Mutating a nanobody against ChrR

The target is the transcription negative regulator ChrR from Candidatus Rokubacteria bacterium.

Target sequence: MATPPVSIFVEAEKVPWVERRPGVFWKTLWEDADGRHKAVLMRYDKGAVIPRHRHVGDEQIWVLEGAVGDDAGVCTAGNYARRPPGCVHTVTSPSGALVLAVISGPTEPV

Starting nanobody, numbered sequentially along the chain: QVQLQESGGGLVQAGGSLRLSCAASGSIAGAALVGWYRQAPGKEREFVATILRDGLILYADSVKGRFTISRDNAKNTVYLQMNSLKPEDTAVYYCAVDLAVDVDGDYEYSYWGQGTQVTVSS

Every structure and effect reported here comes from a computational model of the interface rather than from measurement.

Candidate 1 makes E108V+S110I in CDR3 of the starting nanobody. Glu108 has no stable contact, while Ser110 hydrogen bonds to the backbone of target Arg20. Predicted affinity rises sharply, and this becomes the parent sequence. Val108 rests against target Arg20, and Ile110 lies along Glu19, Arg20, Arg21 and Pro22. Although mostly charged, this stretch offers nonpolar carbon in its side-chain stems and proline ring. Covering it probably outweighs the lost hydrogen bond and the packing lost at binder Leu33 and Ala96.

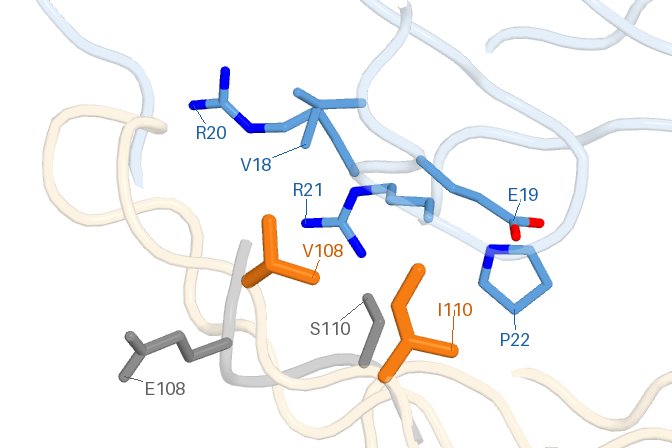
E108V+S110I beside target Val18 to Pro22, with old side chains gray, new ones orange and target residues blue. In every panel, a dashed line is a polar contact in that particular model; the description keeps to bonds found in a majority of the models.

Candidate 2 carries A32L+V108Q. Ala32, in CDR1, touches target Pro51, and Val108 touches target Arg20. Predicted affinity is essentially unchanged, so the parent sequence stays. Leu32 reaches target Pro109 as well as Pro51, while Gln108 only grazes Val18 and Arg20. Either both mutations matter little, or a gain offsets a loss.

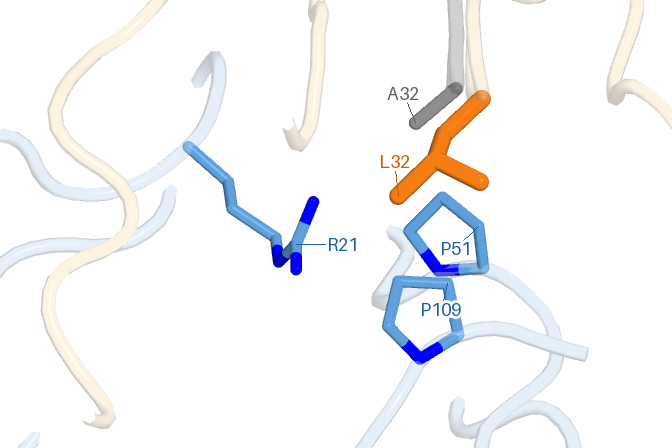
A32L with target Arg21, Pro51 and Pro109.

Candidate 3 combines R53K+G105L+I110E. Arg53, in CDR2, hydrogen bonds to the backbone of target Val110, the Gly105 backbone bonds to target Arg20, and Ile110 covers target Glu19 to Pro22. It underperforms heavily in silico and is dropped. The model finds no reliable binding pose, so the new contacts are unknown. A glutamate near target Glu19 could replace packing with repulsion, though the other mutations may contribute.

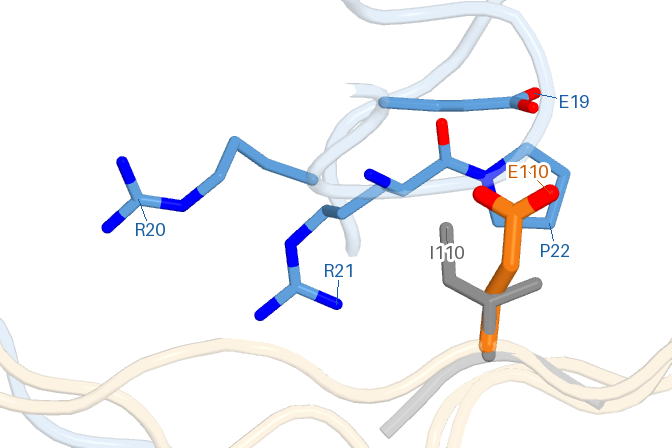
I110E, overlaid on the parent pose, with target Glu19 to Pro22.

Candidate 4 changes CDR2 with R53F+D54Q. Arg53 bonds to the backbone of target Val110, and Asp54 lightly brushes target Arg52 and Thr90. Predicted affinity falls steeply, and the parent sequence is retained. The nanobody cannot be placed with confidence. One possible cause is that a phenylalanine side chain cannot donate the hydrogen bond that arginine does.

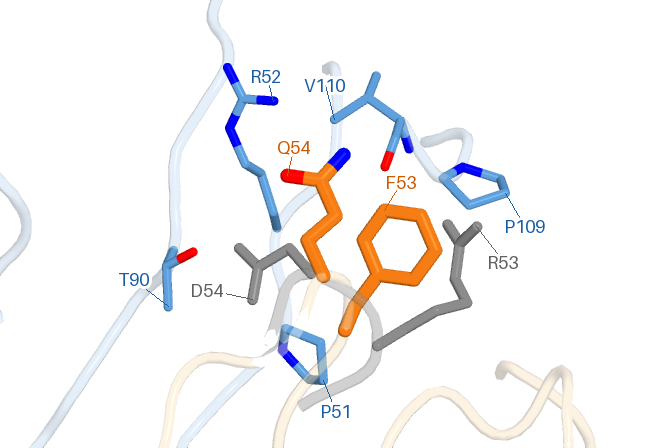
R53F+D54Q, overlaid on the parent pose, near target Arg52, Thr90 and Val110.

In candidate 5, A32I+D98G replaces the alanine on target Pro51 and a CDR3 aspartate that sits against target Arg21 and Pro22, forming a salt bridge with Arg21. A large fall in predicted affinity rules it out. No dependable complex emerges. Glycine removes the charge pair and may loosen the loop, which makes it the likelier cause, although it is not tested alone.

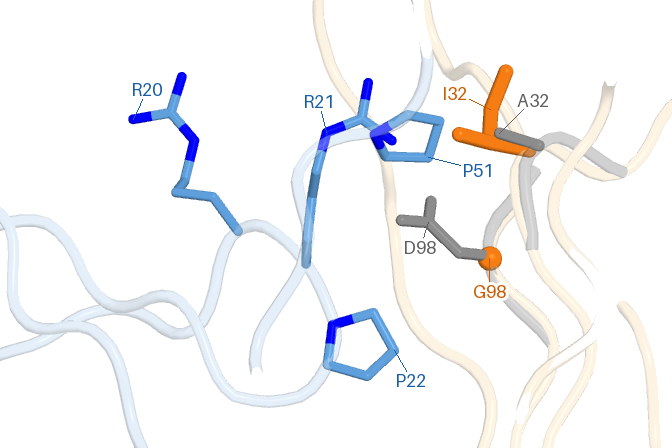
A32I+D98G, overlaid on the parent pose, near target Arg21, Pro22 and Pro51.

Candidate 6 is D102F+D104N+I110M. Asp102 has no lasting contact, Asp104 makes a backbone hydrogen bond to target Lys38, and Ile110 spans target Glu19 to Pro22. It underperforms the parent sequence by a wide margin in silico and is set aside. Its pose is uncertain. Flexible methionine may fit less snugly than isoleucine, or phenylalanine may disturb the loop, but the three effects cannot be separated.

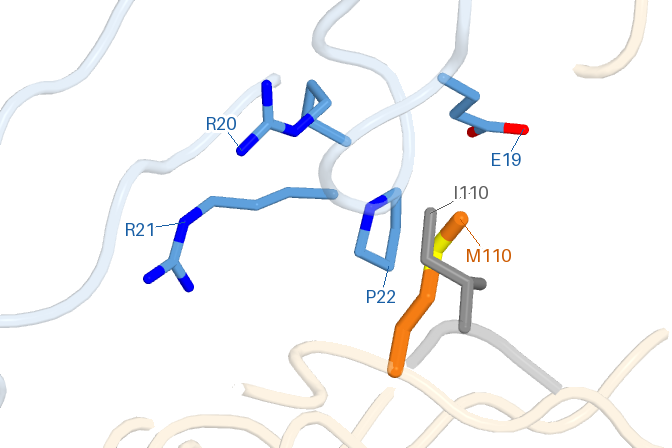
I110M with target Glu19 to Pro22.

Candidate 7, A32R+I110Y, enlarges the side chains that meet target Pro51 and target Glu19 to Pro22, respectively. Predicted affinity falls far below that of the parent sequence, which is kept. With no trustworthy pose to inspect, crowding at either site, or an arginine too near target Arg21 and Arg52, is only a possible explanation.

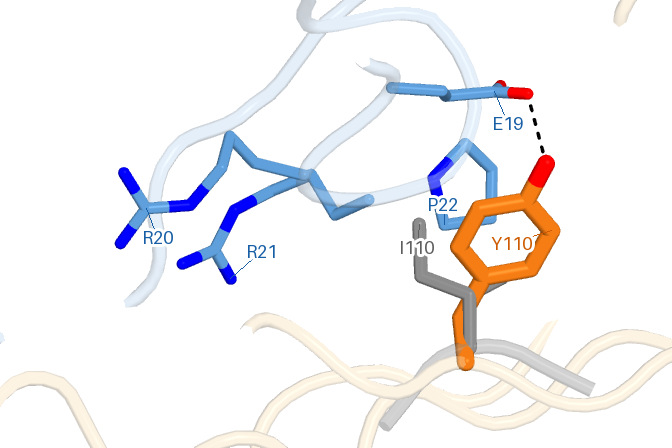
I110Y with target Glu19 to Pro22.

Candidate 8 introduces A32L+V103I+G105S. Ala32 contacts target Pro51, Val103 just reaches target Thr107, and the Gly105 backbone bonds to target Arg20. It outperforms the parent sequence in silico and takes its place. Binder Ile103 nestles among target Ile50, Pro51, His53 and Thr107 and makes a backbone hydrogen bond to Arg21. Leu32 meets target Arg21 and Pro51, and Ser105 keeps the backbone bond. Binder Asp54 and Asp102 gain contacts with target Arg52 and Pro109, respectively. Better filling by isoleucine is a plausible reason, though the gain belongs to the set.

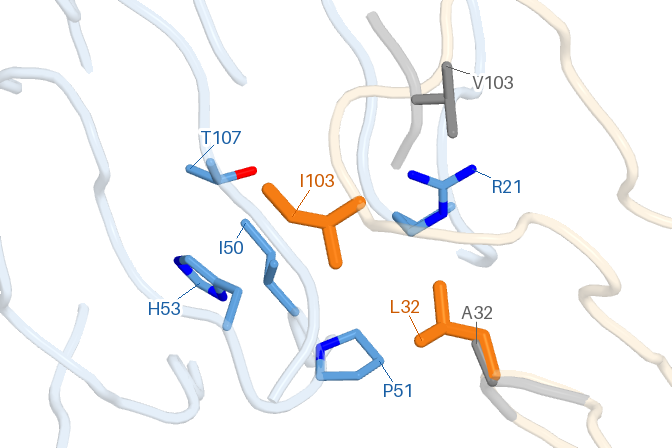
V103I and A32L, with the old binder overlaid on the new pose, near target Arg21, Ile50, Pro51, His53 and Thr107.

Candidate 9 makes L58T+D106N. Leu58, in CDR2, leans on target Val49, and Asp106 skims target Arg20. Predicted affinity falls, and neither mutation is kept. Thr58 loses hold of Val49, while Asn106 makes only faint contact with target Arg20, Glu31 and Lys38. Packing by binder Asp54 and Val108 also goes, although Asp104 reaches target Pro106. The likely costs are a lost hydrophobic contact and the removal of negative charge near two basic target residues.

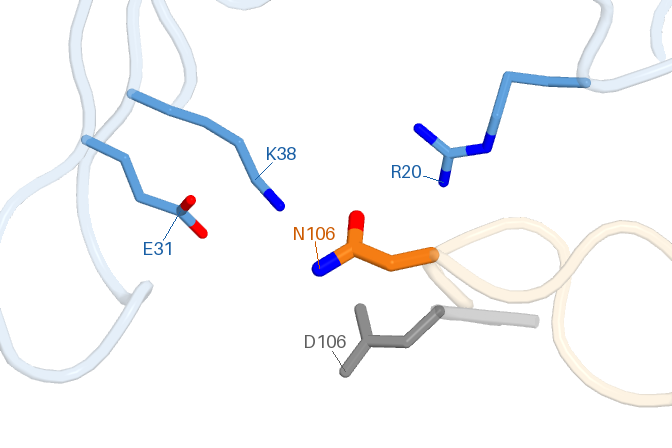
D106N with target Arg20, Glu31 and Lys38.

Candidate 10 carries D98S+D106Y+I110M. Asp98 pairs with target Arg21 and touches Pro22, Asp106 skims target Arg20, and Ile110 covers target Glu19 to Pro22. In silico it underperforms severely, leaving the parent sequence in place. No pose is convincing. As in candidate 5, losing the salt bridge is a reasonable suspect, but the methionine shared with candidate 6 and the new tyrosine could also matter.

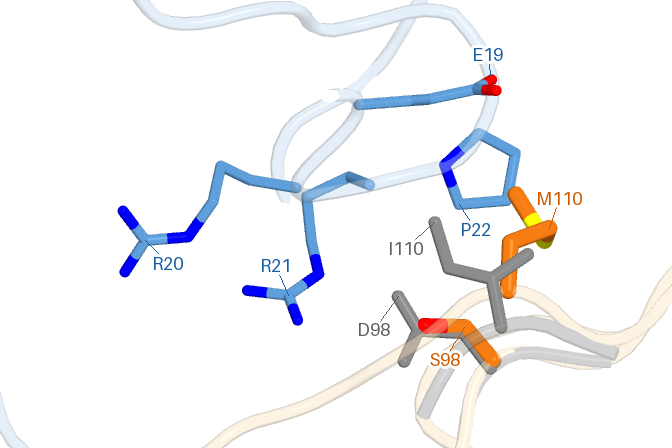
I110M and D98S, overlaid on the parent pose, with target Glu19 to Pro22.

Candidate 11, S105R+I110L, alters the serine whose backbone bonds to target Arg20 and the isoleucine along target Glu19 to Pro22. Predicted affinity falls, so the pair is discarded. Arg105 loses the hydrogen bond and hardly meets Arg20, while Leu110 keeps target Glu19, Arg21 and Pro22 but not Arg20. Packing also shifts in CDR1 and elsewhere in CDR3. Placing one arginine beside another may push the loop away.

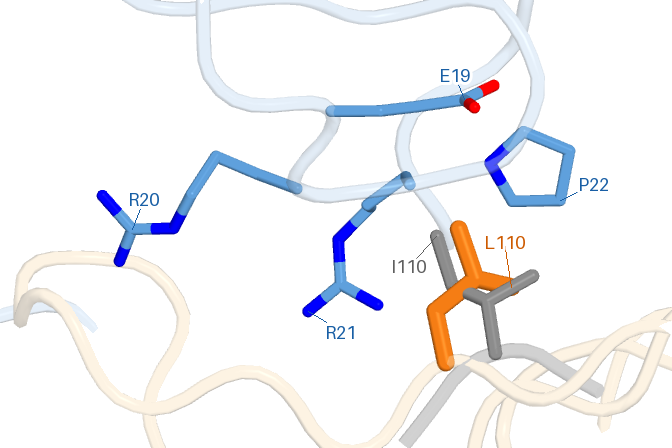
I110L with target Glu19 to Pro22.

Candidate 12 is L99Y+D104N. Leu99 has no persistent contact, while Asp104 lies against target Thr107 and hydrogen bonds to its side chain and backbone. Predicted affinity rises, and both mutations enter the parent sequence. Tyr99 still has no steady partner. Asn104 hydrogen bonds to target Glu59, makes a backbone bond to target Lys38 and touches target Ile103. Among other shifts, binder Leu33 and Val101 gain packing and Ser105 loses its bond to target Arg20. A neutral amide probably suits Glu59 better than another acid does. D104N also appears in candidate 6, so any benefit seems to depend on the surrounding sequence.

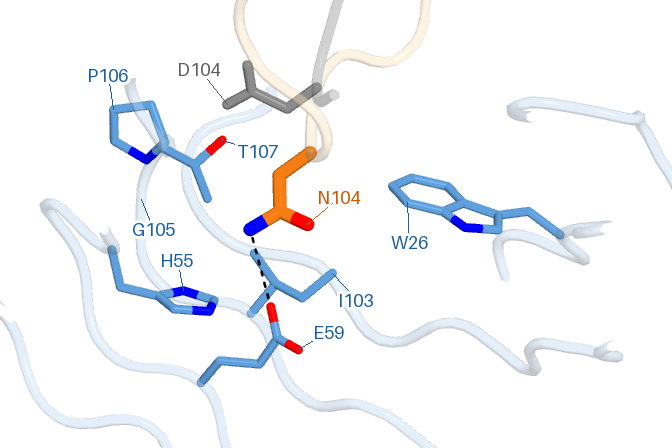
D104N with target Trp26, Glu59, Ile103 and Thr107.

Candidate 13 applies L32A+I110L, where Leu32 touches target Pro51 and Ile110 spans target Glu19 to Pro22. It performs about equally in silico, and the parent sequence stands. Ala32 still reaches Pro51, Leu110 again misses target Arg20, and Ser105 regains its backbone bond to that residue. Leucine thus appears tolerable at 110, which points toward S105R as the liability in candidate 11.

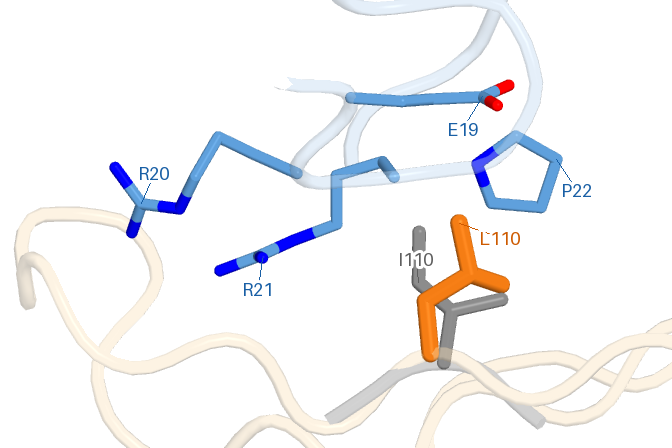
I110L beside target Glu19, Arg20, Arg21 and Pro22.

Candidate 14 combines L58G+N104S. Leu58 rests on target Val49, and Asn104 engages target Lys38, Glu59 and Ile103. Predicted affinity falls sharply, and the candidate is dropped. Gly58 makes no stable contact, and Ser104 keeps only the backbone bond to Lys38. Binder Ile103 loses target Arg21 and Ile50, although Ala100 and Ser105 gain backbone bonds. Both replacements are probably too short to reach the former partners.

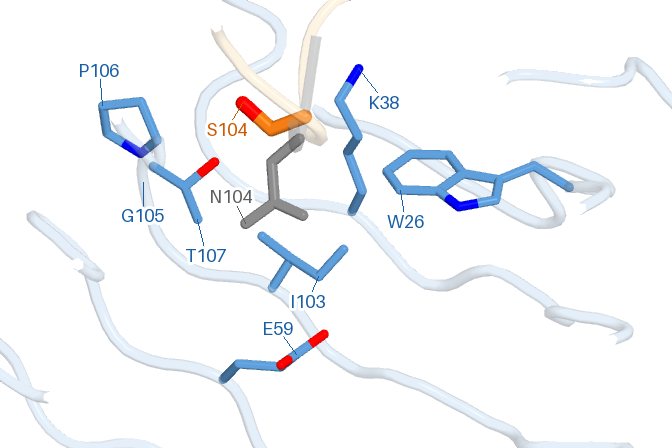
N104S with target Trp26, Lys38, Glu59 and Ile103.

Candidate 15 makes A100W+V108R+I110E. Ala100 grazes target Arg21, Val108 now only brushes target Val18 to Arg20, and Ile110 covers target Glu19 to Pro22. It greatly underperforms in silico and is not retained. The model cannot settle on a pose. As in candidate 3, a charge at 110 may spoil nonpolar packing, and the bulky tryptophan or an arginine near target Arg20 could add to the cost.

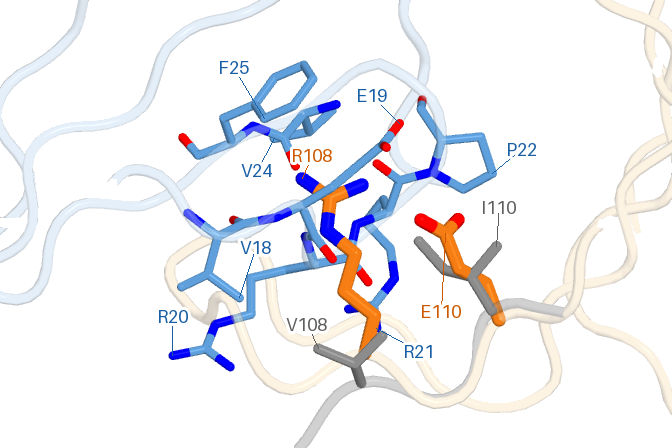
I110E and V108R, overlaid on the parent pose, near target Val18 to Pro22.

In candidate 16, V108P+Y109K changes two residues with marginal contacts, Val108 near target Val18 to Arg20 and Tyr109 near target Arg21. Predicted affinity falls, and the parent sequence stays. Pro108 sits against target Arg20, while Lys109 finds no steady partner. Farther along the loop, the hydrogen bonds from binder Ile103 to target Arg21 and from Asn104 to target Glu59 disappear, suggesting a change in CDR3 shape.

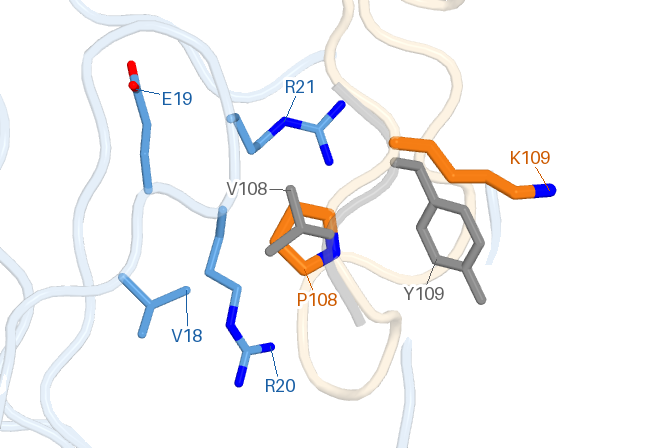
V108P+Y109K with target Val18 to Arg21.

Candidate 17 carries V101Y+Y109W+I110Y. Val101 contacts target Pro109, Tyr109 skims target Arg21, and Ile110 lies along target Glu19 to Pro22. It underperforms in silico and is set aside. Tyr101 reaches target Glu108 and Pro109, Trp109 has no stable contact, and Tyr110 keeps the packing while adding a bond to the backbone of target Glu19. Despite these and other added contacts, the same two hydrogen bonds vanish as in candidate 16, perhaps because the larger rings displace the loop.

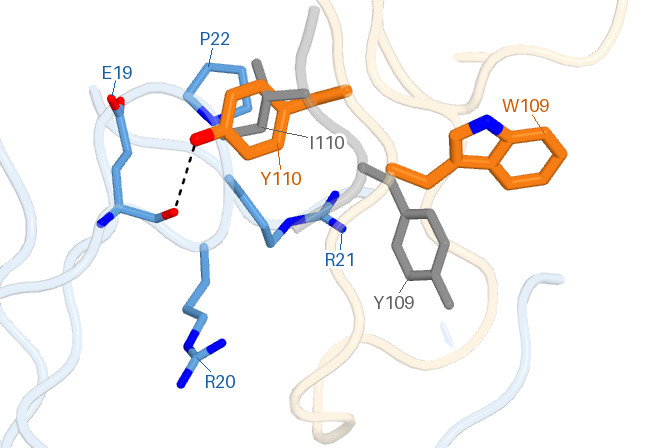
I110Y and Y109W with target Glu19 to Pro22.

Candidate 18, L58I+N104I, replaces the leucine on target Val49 and the asparagine that meets target Lys38, Glu59 and Ile103. The fall in predicted affinity is large, and neither mutation is kept. Ile58 still touches Val49. Ile104 retains the backbone bond and lies against target Trp26, Ile103 and Pro106, but its side chain cannot hydrogen bond to Glu59. Leaving that acid beside a nonpolar group probably costs more than the packing returns.

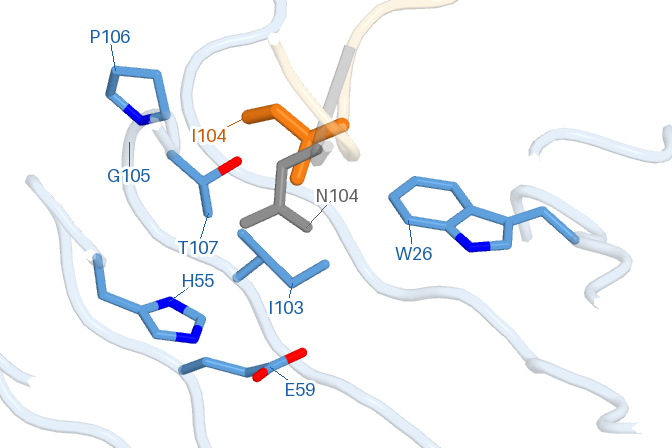
N104I with target Trp26, Glu59, Ile103 and Pro106.

Candidate 19 is L32R+Y109V. Leu32 touches target Pro51, and Tyr109 just reaches target Arg21. It underperforms badly in silico and is discarded. Arg32 contacts target Pro51 and Pro109 and bonds to the backbone of Arg52, while Val109 has no lasting contact. Some CDR3 packing is gained, but Asn104 loses its bond to target Glu59 and Asp106 its salt bridge with target Lys38. Every candidate that replaces Tyr109 loses the Glu59 bond, so this tyrosine may support the loop, though it is never changed alone.

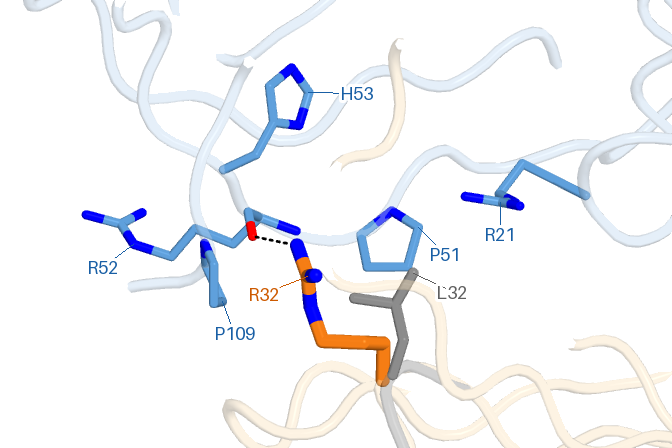
L32R with target Arg21, Pro51, Arg52 and Pro109.

The best design is candidate 12, which carries A32L+L99Y+V103I+D104N+G105S+E108V+S110I and far outperforms the starting nanobody in silico, with a confidently predicted interface.

Final sequence: QVQLQESGGGLVQAGGSLRLSCAASGSIAGALLVGWYRQAPGKEREFVATILRDGLILYADSVKGRFTISRDNAKNTVYLQMNSLKPEDTAVYYCAVDYAVDINSDYVYIYWGQGTQVTVSS

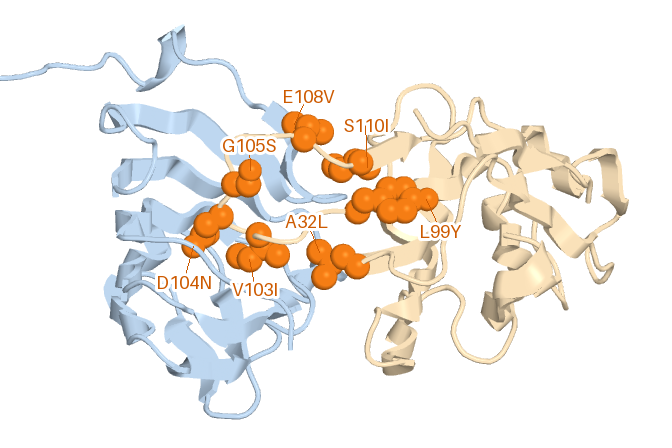
The whole final complex, with the target pale blue, the binder pale orange and side chains that differ from the start as orange spheres.

The predictions favor a binder whose CDR3 combines aliphatic packing with well-placed polar groups. They prefer isoleucine at binder position 110, along target Glu19 to Pro22, with leucine apparently tolerated, and isoleucine at 103, against target Ile50, His53 and Thr107. The favored polar set is Asn104 bonding to target Glu59, Asp98 pairing with target Arg21, Asp106 with target Lys38, and Asp102 bonding to target Thr107. Around this core, binder Leu52 and Leu58 cover target Val49, framework Tyr37 and Trp112 meet target Pro22, and framework Arg45 pairs with target Glu19. Either alanine or leucine serves at binder position 32, on target Pro51.

The predictions disfavor candidates that remove binder Asp98, shorten Leu58, replace Arg53 or Tyr109, put glutamate, methionine or tyrosine at 110, or put arginine at 32 or 105. These mutations all come in combinations, so each warning is an inference. Added contacts alone are a poor guide, since predicted affinity falls whenever the bond from Asn104 to target Glu59 is lost, even where packing grows.